# Interface mutations in a nanobody designed against an OmpA-like domain

Target, an OmpA-like domain-containing protein from Alphaproteobacteria (possibly a single domain of it): MCENVAFTVYFEWDKSDLTAAAHDLIASAANKAQRCTITLATVTGYTDKSGSKRYNVGLSKRRAEIVRGELVSRGVNGGLITIDYKGESDPAVQTPDGAREPLNRRSAVFIQVR

Starting binder, a 125-residue nanobody (VHH): QVQLQESGGGLVQAGGSLRLSCTTSGFNVLDYVVSWFRQAPGEEREFVGAIVVILDRTYYADSVKGRFTISRDNAKNTFYLQMNSLKTEDTAVYYCAAVSLAFPRLYRSKAYSYWGQGTQVTVSS

Backbone model:
């Protein structure tokens, strides 16, 4: 049965590098989705509220781009992948401004299949 | 086949302590947030606290911070809510619930996919 794939990878403070766990998760998700026909994918980057809003827009973009790159390296057609980035907007956990929060340092991935 | 089951509820005097258990099966706890909610009669479900195992983090509502502690037993797929310094305002049905880390919305009960049946906690003065 072909089911859409959704997952989230998490980042260390002030980094957009993929951790080993993130690499493994992306590999597993890509393999699962490729058993079916991928029709679209979205990658949305986020930060916590540490740092400026302007800086965090850039960081969230880098977090989304590195995940897209890893999906492409694992055979997902890049033309099907849409990037979005939210900076520190739309946090998973509300925190005071300036706070570090690992749950907010993430890229959310949705892969639609048929 | 995801299952959550609460136990340990009961009657306790104000100032007392109680430990609730939530036994889980059918999902990998590293991929989920496991949370406690409570519901008093006529009210909506209220967030109590959450544990995110893969991040080694716990989260608590302000009304319970410092009094309640969430922990787990790695060997038994069981999560605990230790409730200390109980107040009559803590009287409610307590639920454990789970939501995928793909959609990490800790505080919104409507975001949670899986729920236990609830266990009654009554705090008398």
């Amino acid at each position: 049965m072909c089911e859409n794939v959704a997952f989230t990878v998490y980042f260390e403070w002030d980094k957009s590098d993929l951790t080993a766990a993130a690499h493994d998760l992306i590999a597993s998700a890509a393999n699962k989705a490729q058993r079916c026909t991928i029709t679209l994918a979205t990658v949305t980057g986020y930060t916590d509220k540490s740092g400026s809003k302007r800086y965090n827009v850039g960081l969230s973009k880098r977090r989304a781009e590195i995940v897209r790159g890893e999906l492409v390296s694992r055979g997902v057609n890049g033309g099907l992948i849409t990037i979005d980035y939210k900076g520190e907007s739309d946090p998973a956990v509300q925190t005071p401004d300036g706070a570090r929060e690992p749950l907010n340092r993430r890229s959310a991935v949705f892969i639609q299949v048929r | 086949q995801v299952q959550l089951q609460e136990s340990g509820g009961g009657l306790v005097q104000a100032g007392g302590s109680l430990r609730l258990s939530c036994t889980t099966s059918g999902f990998n706890v590293l991929d989920y947030v496991v949370s406690w909610f409570r519901q008093a009669p006529g009210e909506e479900r209220e967030f109590v606290g959450a544990i995110v195992v893969i991040l080694d983090r716990t989260y608590y509502a302000d009304s319970v911070k410092g009094r309640f502690t969430i922990s787990r037993d790695n060997a038994k797929n069981t999560f605990y809510l230790q409730m200390n310094s109980l107040k009559t305002e803590d009287t409610a049905v307590y639920y454990c619930a789970a939501v995928s880390l793909a959609f990490p919305r800790l505080y919104r009960s409507k975001a949670y996919s899986y729920w236990g049946q609830g266990t009654q906690v009554t705090v008398s003065s």

The site comprised a strand surface of the target (Ala6, Phe7, Thr8, Tyr10), loop residues (Ala92, Val93, Glu101) and the helical residues Pro102 and Leu103. The binder's second complementarity-determining region (CDR2) lay against target Glu101 to Leu103, while CDR3 reached from the strand across Leu103 to Ala92 and Val93. Residues are numbered sequentially along each chain, without an antibody numbering scheme. All structures and binding outcomes were computed predictions, and none was measured.

## CDR2 and CDR3 around target Leu103

Applied to the starting binder, p.Val52Trp was predicted to be detrimental to binding. Val52 in CDR2 had rested against target Leu103, whereas the tryptophan mutant could not be placed on the target with confidence. The indole ring may have been too large for a space that accommodated valine. The starting design was retained.

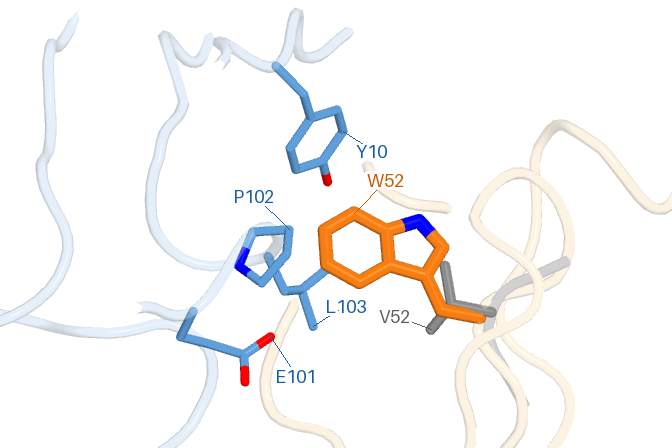
Close-up of p.Val52Trp, overlaid on the earlier design's pose, with the old side chain in gray, the new one in orange and target Tyr10, Glu101, Pro102 and Leu103 in blue. Only one of the repeated predictions is pictured each time, with dashes for its possible hydrogen bonds; some don't hold up in repeat predictions, and the text doesn't count them.

In the same binder, p.Pro104Leu greatly boosted predicted binding and was carried forward. Both residues at this CDR3 position contacted target Ala92 and Leu103, but their neighbors changed. Binder Arg105 gained a salt bridge with target Asp90, and binder Leu106 gained a backbone-to-backbone hydrogen bond with target Ala92, while binder Leu101 lost its backbone hydrogen bond to target Tyr10. Removing the rigid proline ring plausibly let CDR3 settle along the target loop.

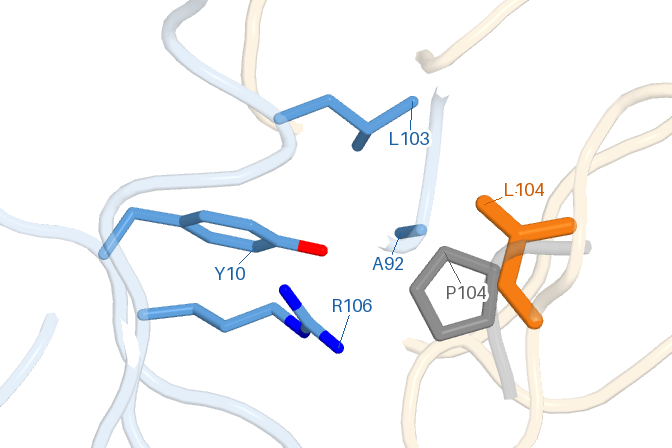
Close-up of p.Pro104Leu with target Tyr10, Ala92, Leu103 and Arg106.

Mutant p.Leu55Asp, modeled against the target, showed a large loss in predicted affinity. Leu55 in CDR2 had covered target Tyr10, Pro102 and Leu103, and no reliable binding arrangement emerged with aspartate. A short, charged side chain would probably be costly to strip of water against this largely nonpolar patch. Leucine was kept.

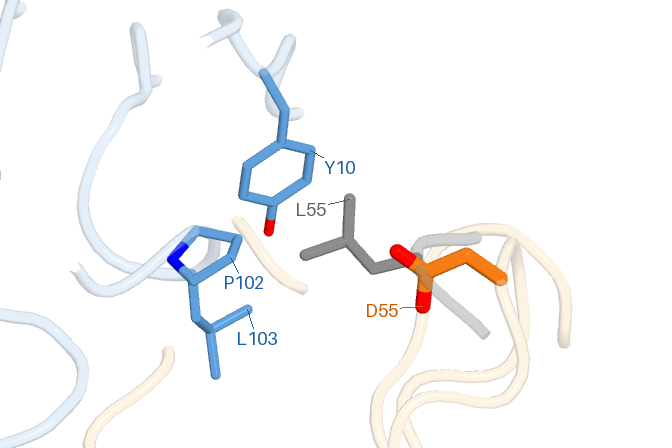
Close-up of p.Leu55Asp, overlaid on the earlier design's pose, with target Tyr10, Pro102 and Leu103.

## CDR3 along the target's Asp90 to Val93 loop, and the adjoining CDR2

Swapped into the best design so far, p.Leu104Asn + p.Leu106Ile severely impaired predicted binding and was discarded. Binder Leu104 had contacted target Ala92 and Leu103, and binder Leu106 had lain against target Val93 while hydrogen-bonding to the Ala92 backbone. The double mutant's placement was uncertain. A polar amide at 104 could have spoiled a hydrophobic contact, or β-branching at 106 could have disturbed the backbone pairing, but the two effects were not separated.

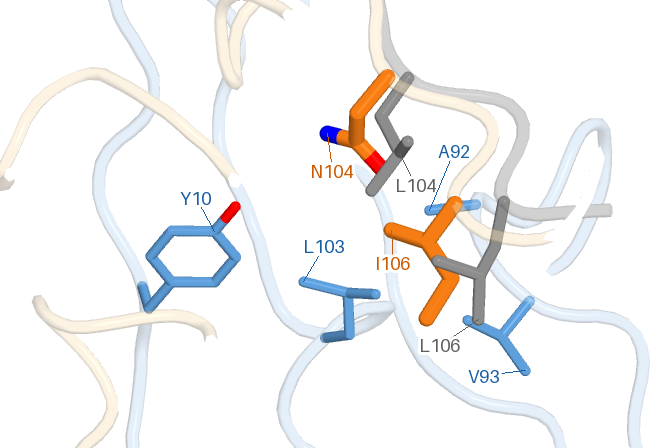
Close-up of p.Leu104Asn + p.Leu106Ile with target Tyr10, Ala92, Val93 and Leu103.

When p.Tyr107Trp was introduced into the best design so far, predicted binding declined. Tyr107 in CDR3 had leaned on target Val93, whereas tryptophan only grazed target Gln94. The larger ring apparently found no useful surface to cover, although this did not establish that the Val93 contact itself mattered. The mutation was not kept.

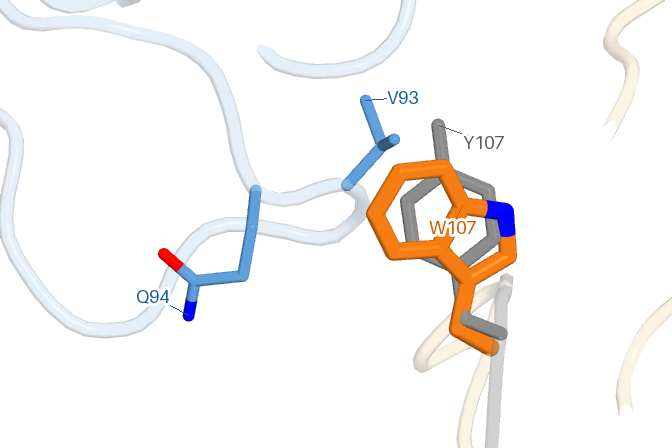
Close-up of p.Tyr107Trp with target Val93 and Gln94.

When p.Leu55Ile + p.Arg105Lys was introduced, the complex was predicted to be tighter, and both mutations were carried forward. Binder Ile55 preserved the contacts with target Tyr10, Pro102 and Leu103. Binder Lys105 kept the salt bridge with target Asp90 and added hydrogen bonds to the backbone of Asp90 and Pro91, while remaining, like the arginine, near the positive charge of target Arg106. The added bonds offered a plausible explanation, but neither mutation was tested alone.

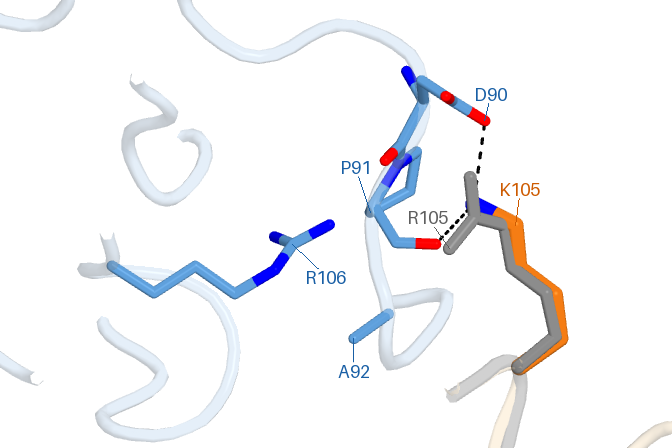
Close-up of p.Arg105Lys with target Asp90, Pro91, Ala92 and Arg106.

Applied to this updated binder, p.Lys105Ile was predicted to be highly detrimental to binding. The salt bridge and the hydrogen bonds to target Asp90 and Pro91 disappeared, leaving only a glancing contact with target Ala92. These polar interactions seemed to be worth much more than any relief of repulsion from target Arg106. Lysine was retained.

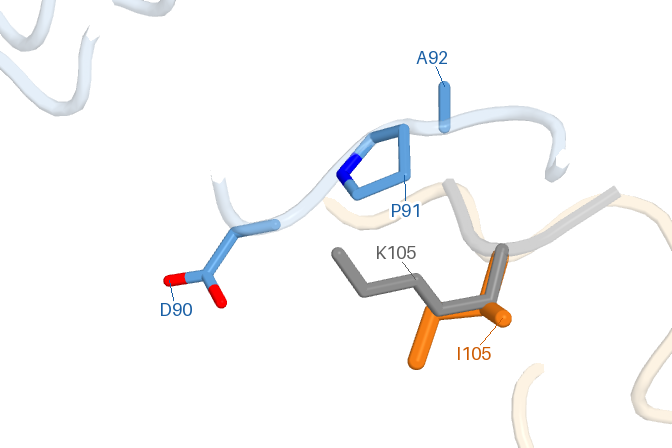
Close-up of p.Lys105Ile with target Asp90, Pro91 and Ala92.

In this binder, p.Val52Trp, now tested in a different background, sharply reduced predicted binding. Where valine had touched only target Leu103, tryptophan also reached Tyr10 and Pro102. Binder Arg57 gained a salt bridge with target Glu101, and binder Tyr107 a contact with target Gln94. However, binder Ile54 and Ile55 both lost contact with target Tyr10, and Ile55 also left Leu103. The bulky ring thus appeared to displace its CDR2 neighbors, and valine was kept.

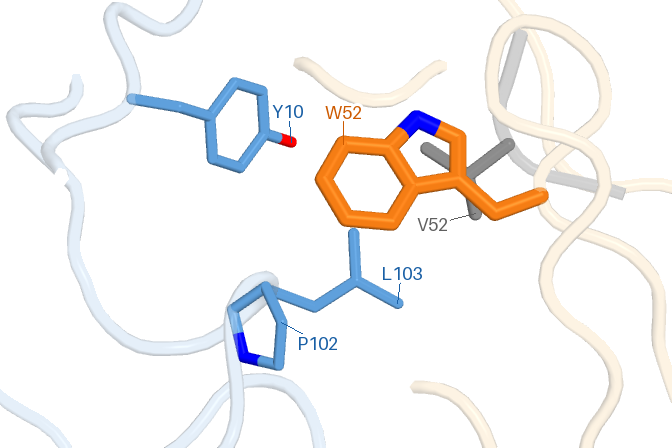
Close-up of p.Val52Trp with target Tyr10, Pro102 and Leu103.

## CDR1 and CDR3 across the target's strand and loop

Mutant p.Phe103Ile showed a loss in computed affinity for the target and was set aside. Phe103 in CDR3 had rested on target Ala6, whereas isoleucine made no consistent contact with the target. Binder Leu106 also lost a contact with target Leu103. The shorter, branched side chain probably lacked the aromatic ring's reach to the strand.

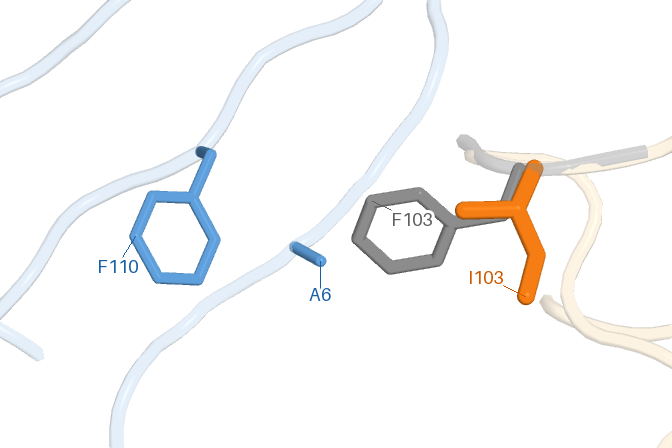
Close-up of p.Phe103Ile with target Ala6 and Phe110.

Swapped into the best design so far, p.Asp31Asn boosted predicted binding and was carried forward. Asp31 in CDR1 had only brushed target Phe7 and Leu25, and asparagine made similarly faint contact with these and with Ala6. A neutral amide might be easier to accommodate beside nonpolar residues, but such marginal contacts did not explain the gain.

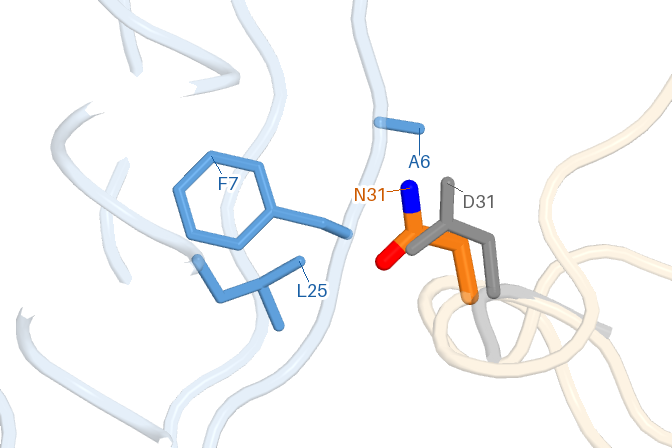
Close-up of p.Asp31Asn with target Ala6, Phe7 and Leu25.

When p.Tyr107Arg was introduced into the best design so far, predicted binding improved, and the mutation was kept. Tyrosine had sat against target Val93, which arginine only skimmed, so the contacts did not account for the result. Because tryptophan and arginine both gave up close contact with Val93 yet had opposite outcomes, that contact was unlikely to be decisive at binder position 107.

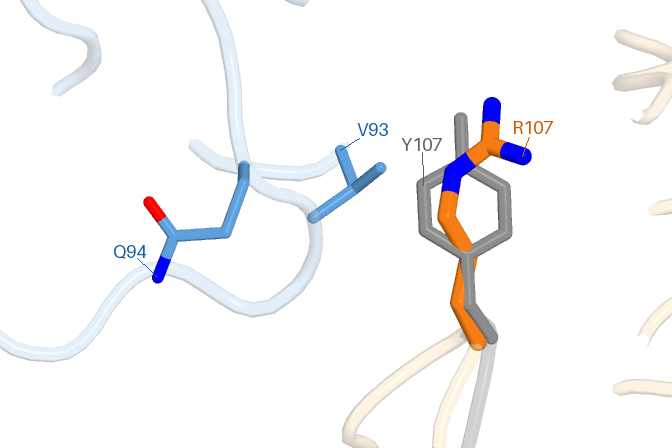
Close-up of p.Tyr107Arg with target Val93 and Gln94.

When p.Leu104Val + p.Lys105Arg was introduced, the modeled complex was weaker, and the pair was dropped. Binder Val104 still touched target Ala92 but no longer reached Leu103. Binder Arg105 retained the salt bridge with target Asp90 and the proximity to target Arg106, but lacked lysine's hydrogen bonds to the Asp90 and Pro91 backbone. Either loss, or both, could have been responsible.

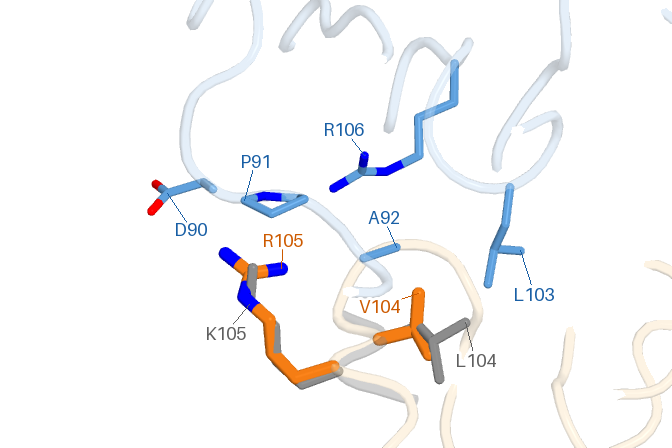
Close-up of p.Leu104Val + p.Lys105Arg with target Asp90, Pro91, Ala92, Leu103 and Arg106.

Applied to the best design so far, p.Val34Ile was predicted to be strongly detrimental to binding. Neither residue at this CDR1 position made a persistent contact with the target, so the interface offered no direct explanation. The extra methylene group may have disturbed packing within the nanobody that supported its binding loops. Valine was retained.

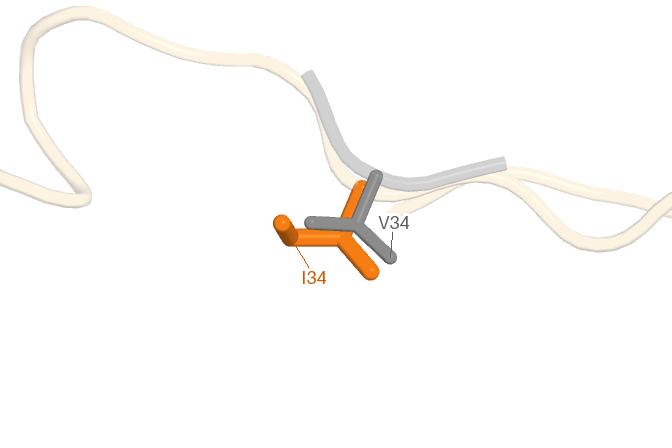
Close-up of p.Val34Ile, with no target residue near enough to be drawn.

## The strand surface at target Ala6 to Tyr10

In the same binder, p.Leu101Ile reduced predicted binding and was not adopted. At this CDR3 position, both isomers lay against target Tyr10 and formed a backbone hydrogen bond to target Thr8. The unchanged contacts left the decline unexplained, although branching nearer the backbone could have made the fit less favorable.

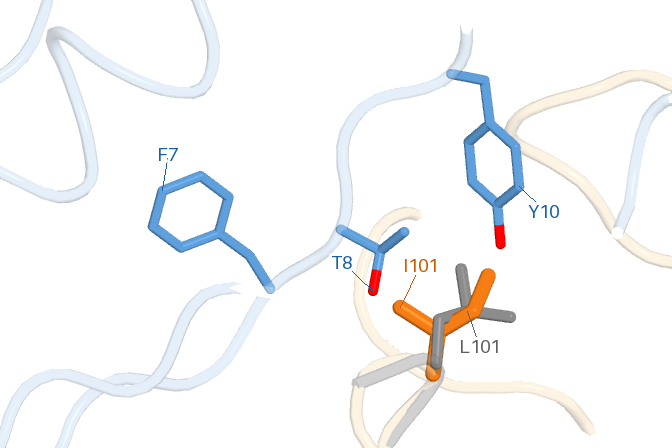
Close-up of p.Leu101Ile with target Phe7, Thr8 and Tyr10.

Mutant p.Ala102Val, modeled against the target, showed essentially no change in predicted affinity. In CDR3, valine preserved alanine's contacts with target Ala6 and Phe7 and its backbone hydrogen bond to Thr8, and also reached target Ala108. Meanwhile, binder Leu101 lost its hydrogen bond to target Thr8, and binder Phe103 lost contact with target Ala6. The gain and losses may have offset one another, and alanine was kept.

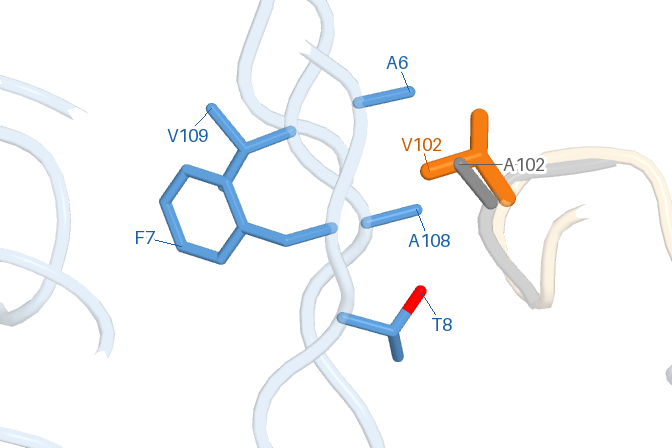
Close-up of p.Ala102Val with target Ala6, Phe7, Thr8, Ala108 and Val109.

Swapped into the best design so far, p.Ser100Asn strengthened predicted binding and was carried forward. Ser100 in CDR3 had scarcely reached target Ala6, whereas asparagine lay against it and hydrogen-bonded to its backbone. Binder Leu101 lost its backbone hydrogen bond to target Thr8, and binder Ala102 its contact with Ala6. The longer polar side chain apparently anchored the loop well enough to outweigh both losses.

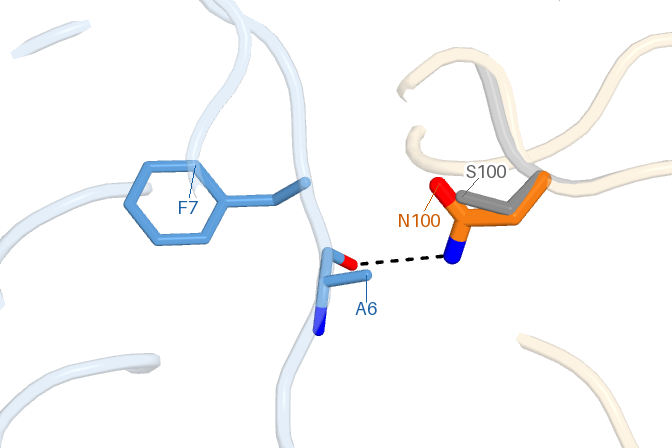
Close-up of p.Ser100Asn with target Ala6 and Phe7.

When the reversion p.Asn31Asp was introduced into the best design so far, predicted binding held about steady. Binder Asn31 had by then come to rest on target Phe7, while aspartate only grazed Ala6, Phe7 and Leu25. The earlier advantage of asparagine did not recur, suggesting that it depended on the surrounding sequence or was not robust. Asparagine remained in place.

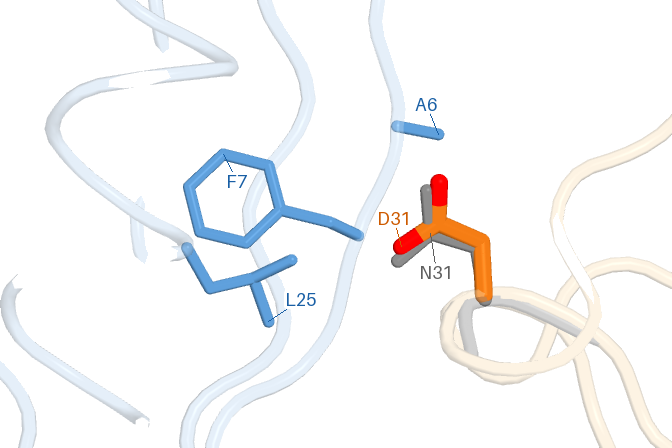
Close-up of p.Asn31Asp with target Ala6, Phe7 and Leu25.

## The interface as a whole

The best design overall carried p.Asp31Asn + p.Leu55Ile + p.Ser100Asn + p.Pro104Leu + p.Arg105Lys + p.Tyr107Arg. It was predicted to bind far better than the starting nanobody, and its interface was modeled with confidence.

Final binder: QVQLQESGGGLVQAGGSLRLSCTTSGFNVLNYVVSWFRQAPGEEREFVGAIVVIIDRTYYADSVKGRFTISRDNAKNTFYLQMNSLKTEDTAVYYCAAVNLAFLKLRRSKAYSYWGQGTQVTVSS

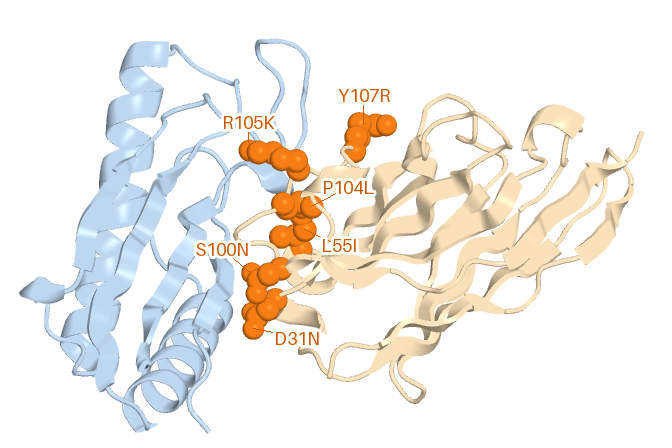
The whole final complex, with the target in pale blue, the binder in pale orange and side chains that differ from the start as orange spheres.

Over target Tyr10, Pro102 and Leu103, the predictions favored aliphatic CDR2 side chains of moderate size: valine at binder position 52 and isoleucine or leucine at 55, with Ile54 also covering Tyr10. Beside this patch, binder Arg57 and Tyr59 engaged target Glu101 through a salt bridge and a hydrogen bond, though neither was varied.

Along the target loop, they favored leucine at binder position 104, long enough to span target Ala92 and Leu103, and a positive charge at 105 facing target Asp90, with lysine also able to bond to the loop's backbone. Binder Leu106 supplied backbone pairing with target Ala92. On the strand, they favored a hydrogen-bonding asparagine at binder position 100, leucine at 101, a small residue such as alanine or valine at 102, and the aromatic phenylalanine at 103. Arginine was preferred at 107 for reasons the contacts did not reveal, and the preference for asparagine at 31 was inconsistent.

The predictions argued against tryptophan at binder positions 52 and 107, a negative charge at 55, proline at 104, the combination of Asn104 with Ile106 or of Val104 with Arg105, and isoleucine at 101, 103 or 105. They also favored leaving binder Val34 alone, since even a conservative mutation there was costly despite the absence of steady contact with the target.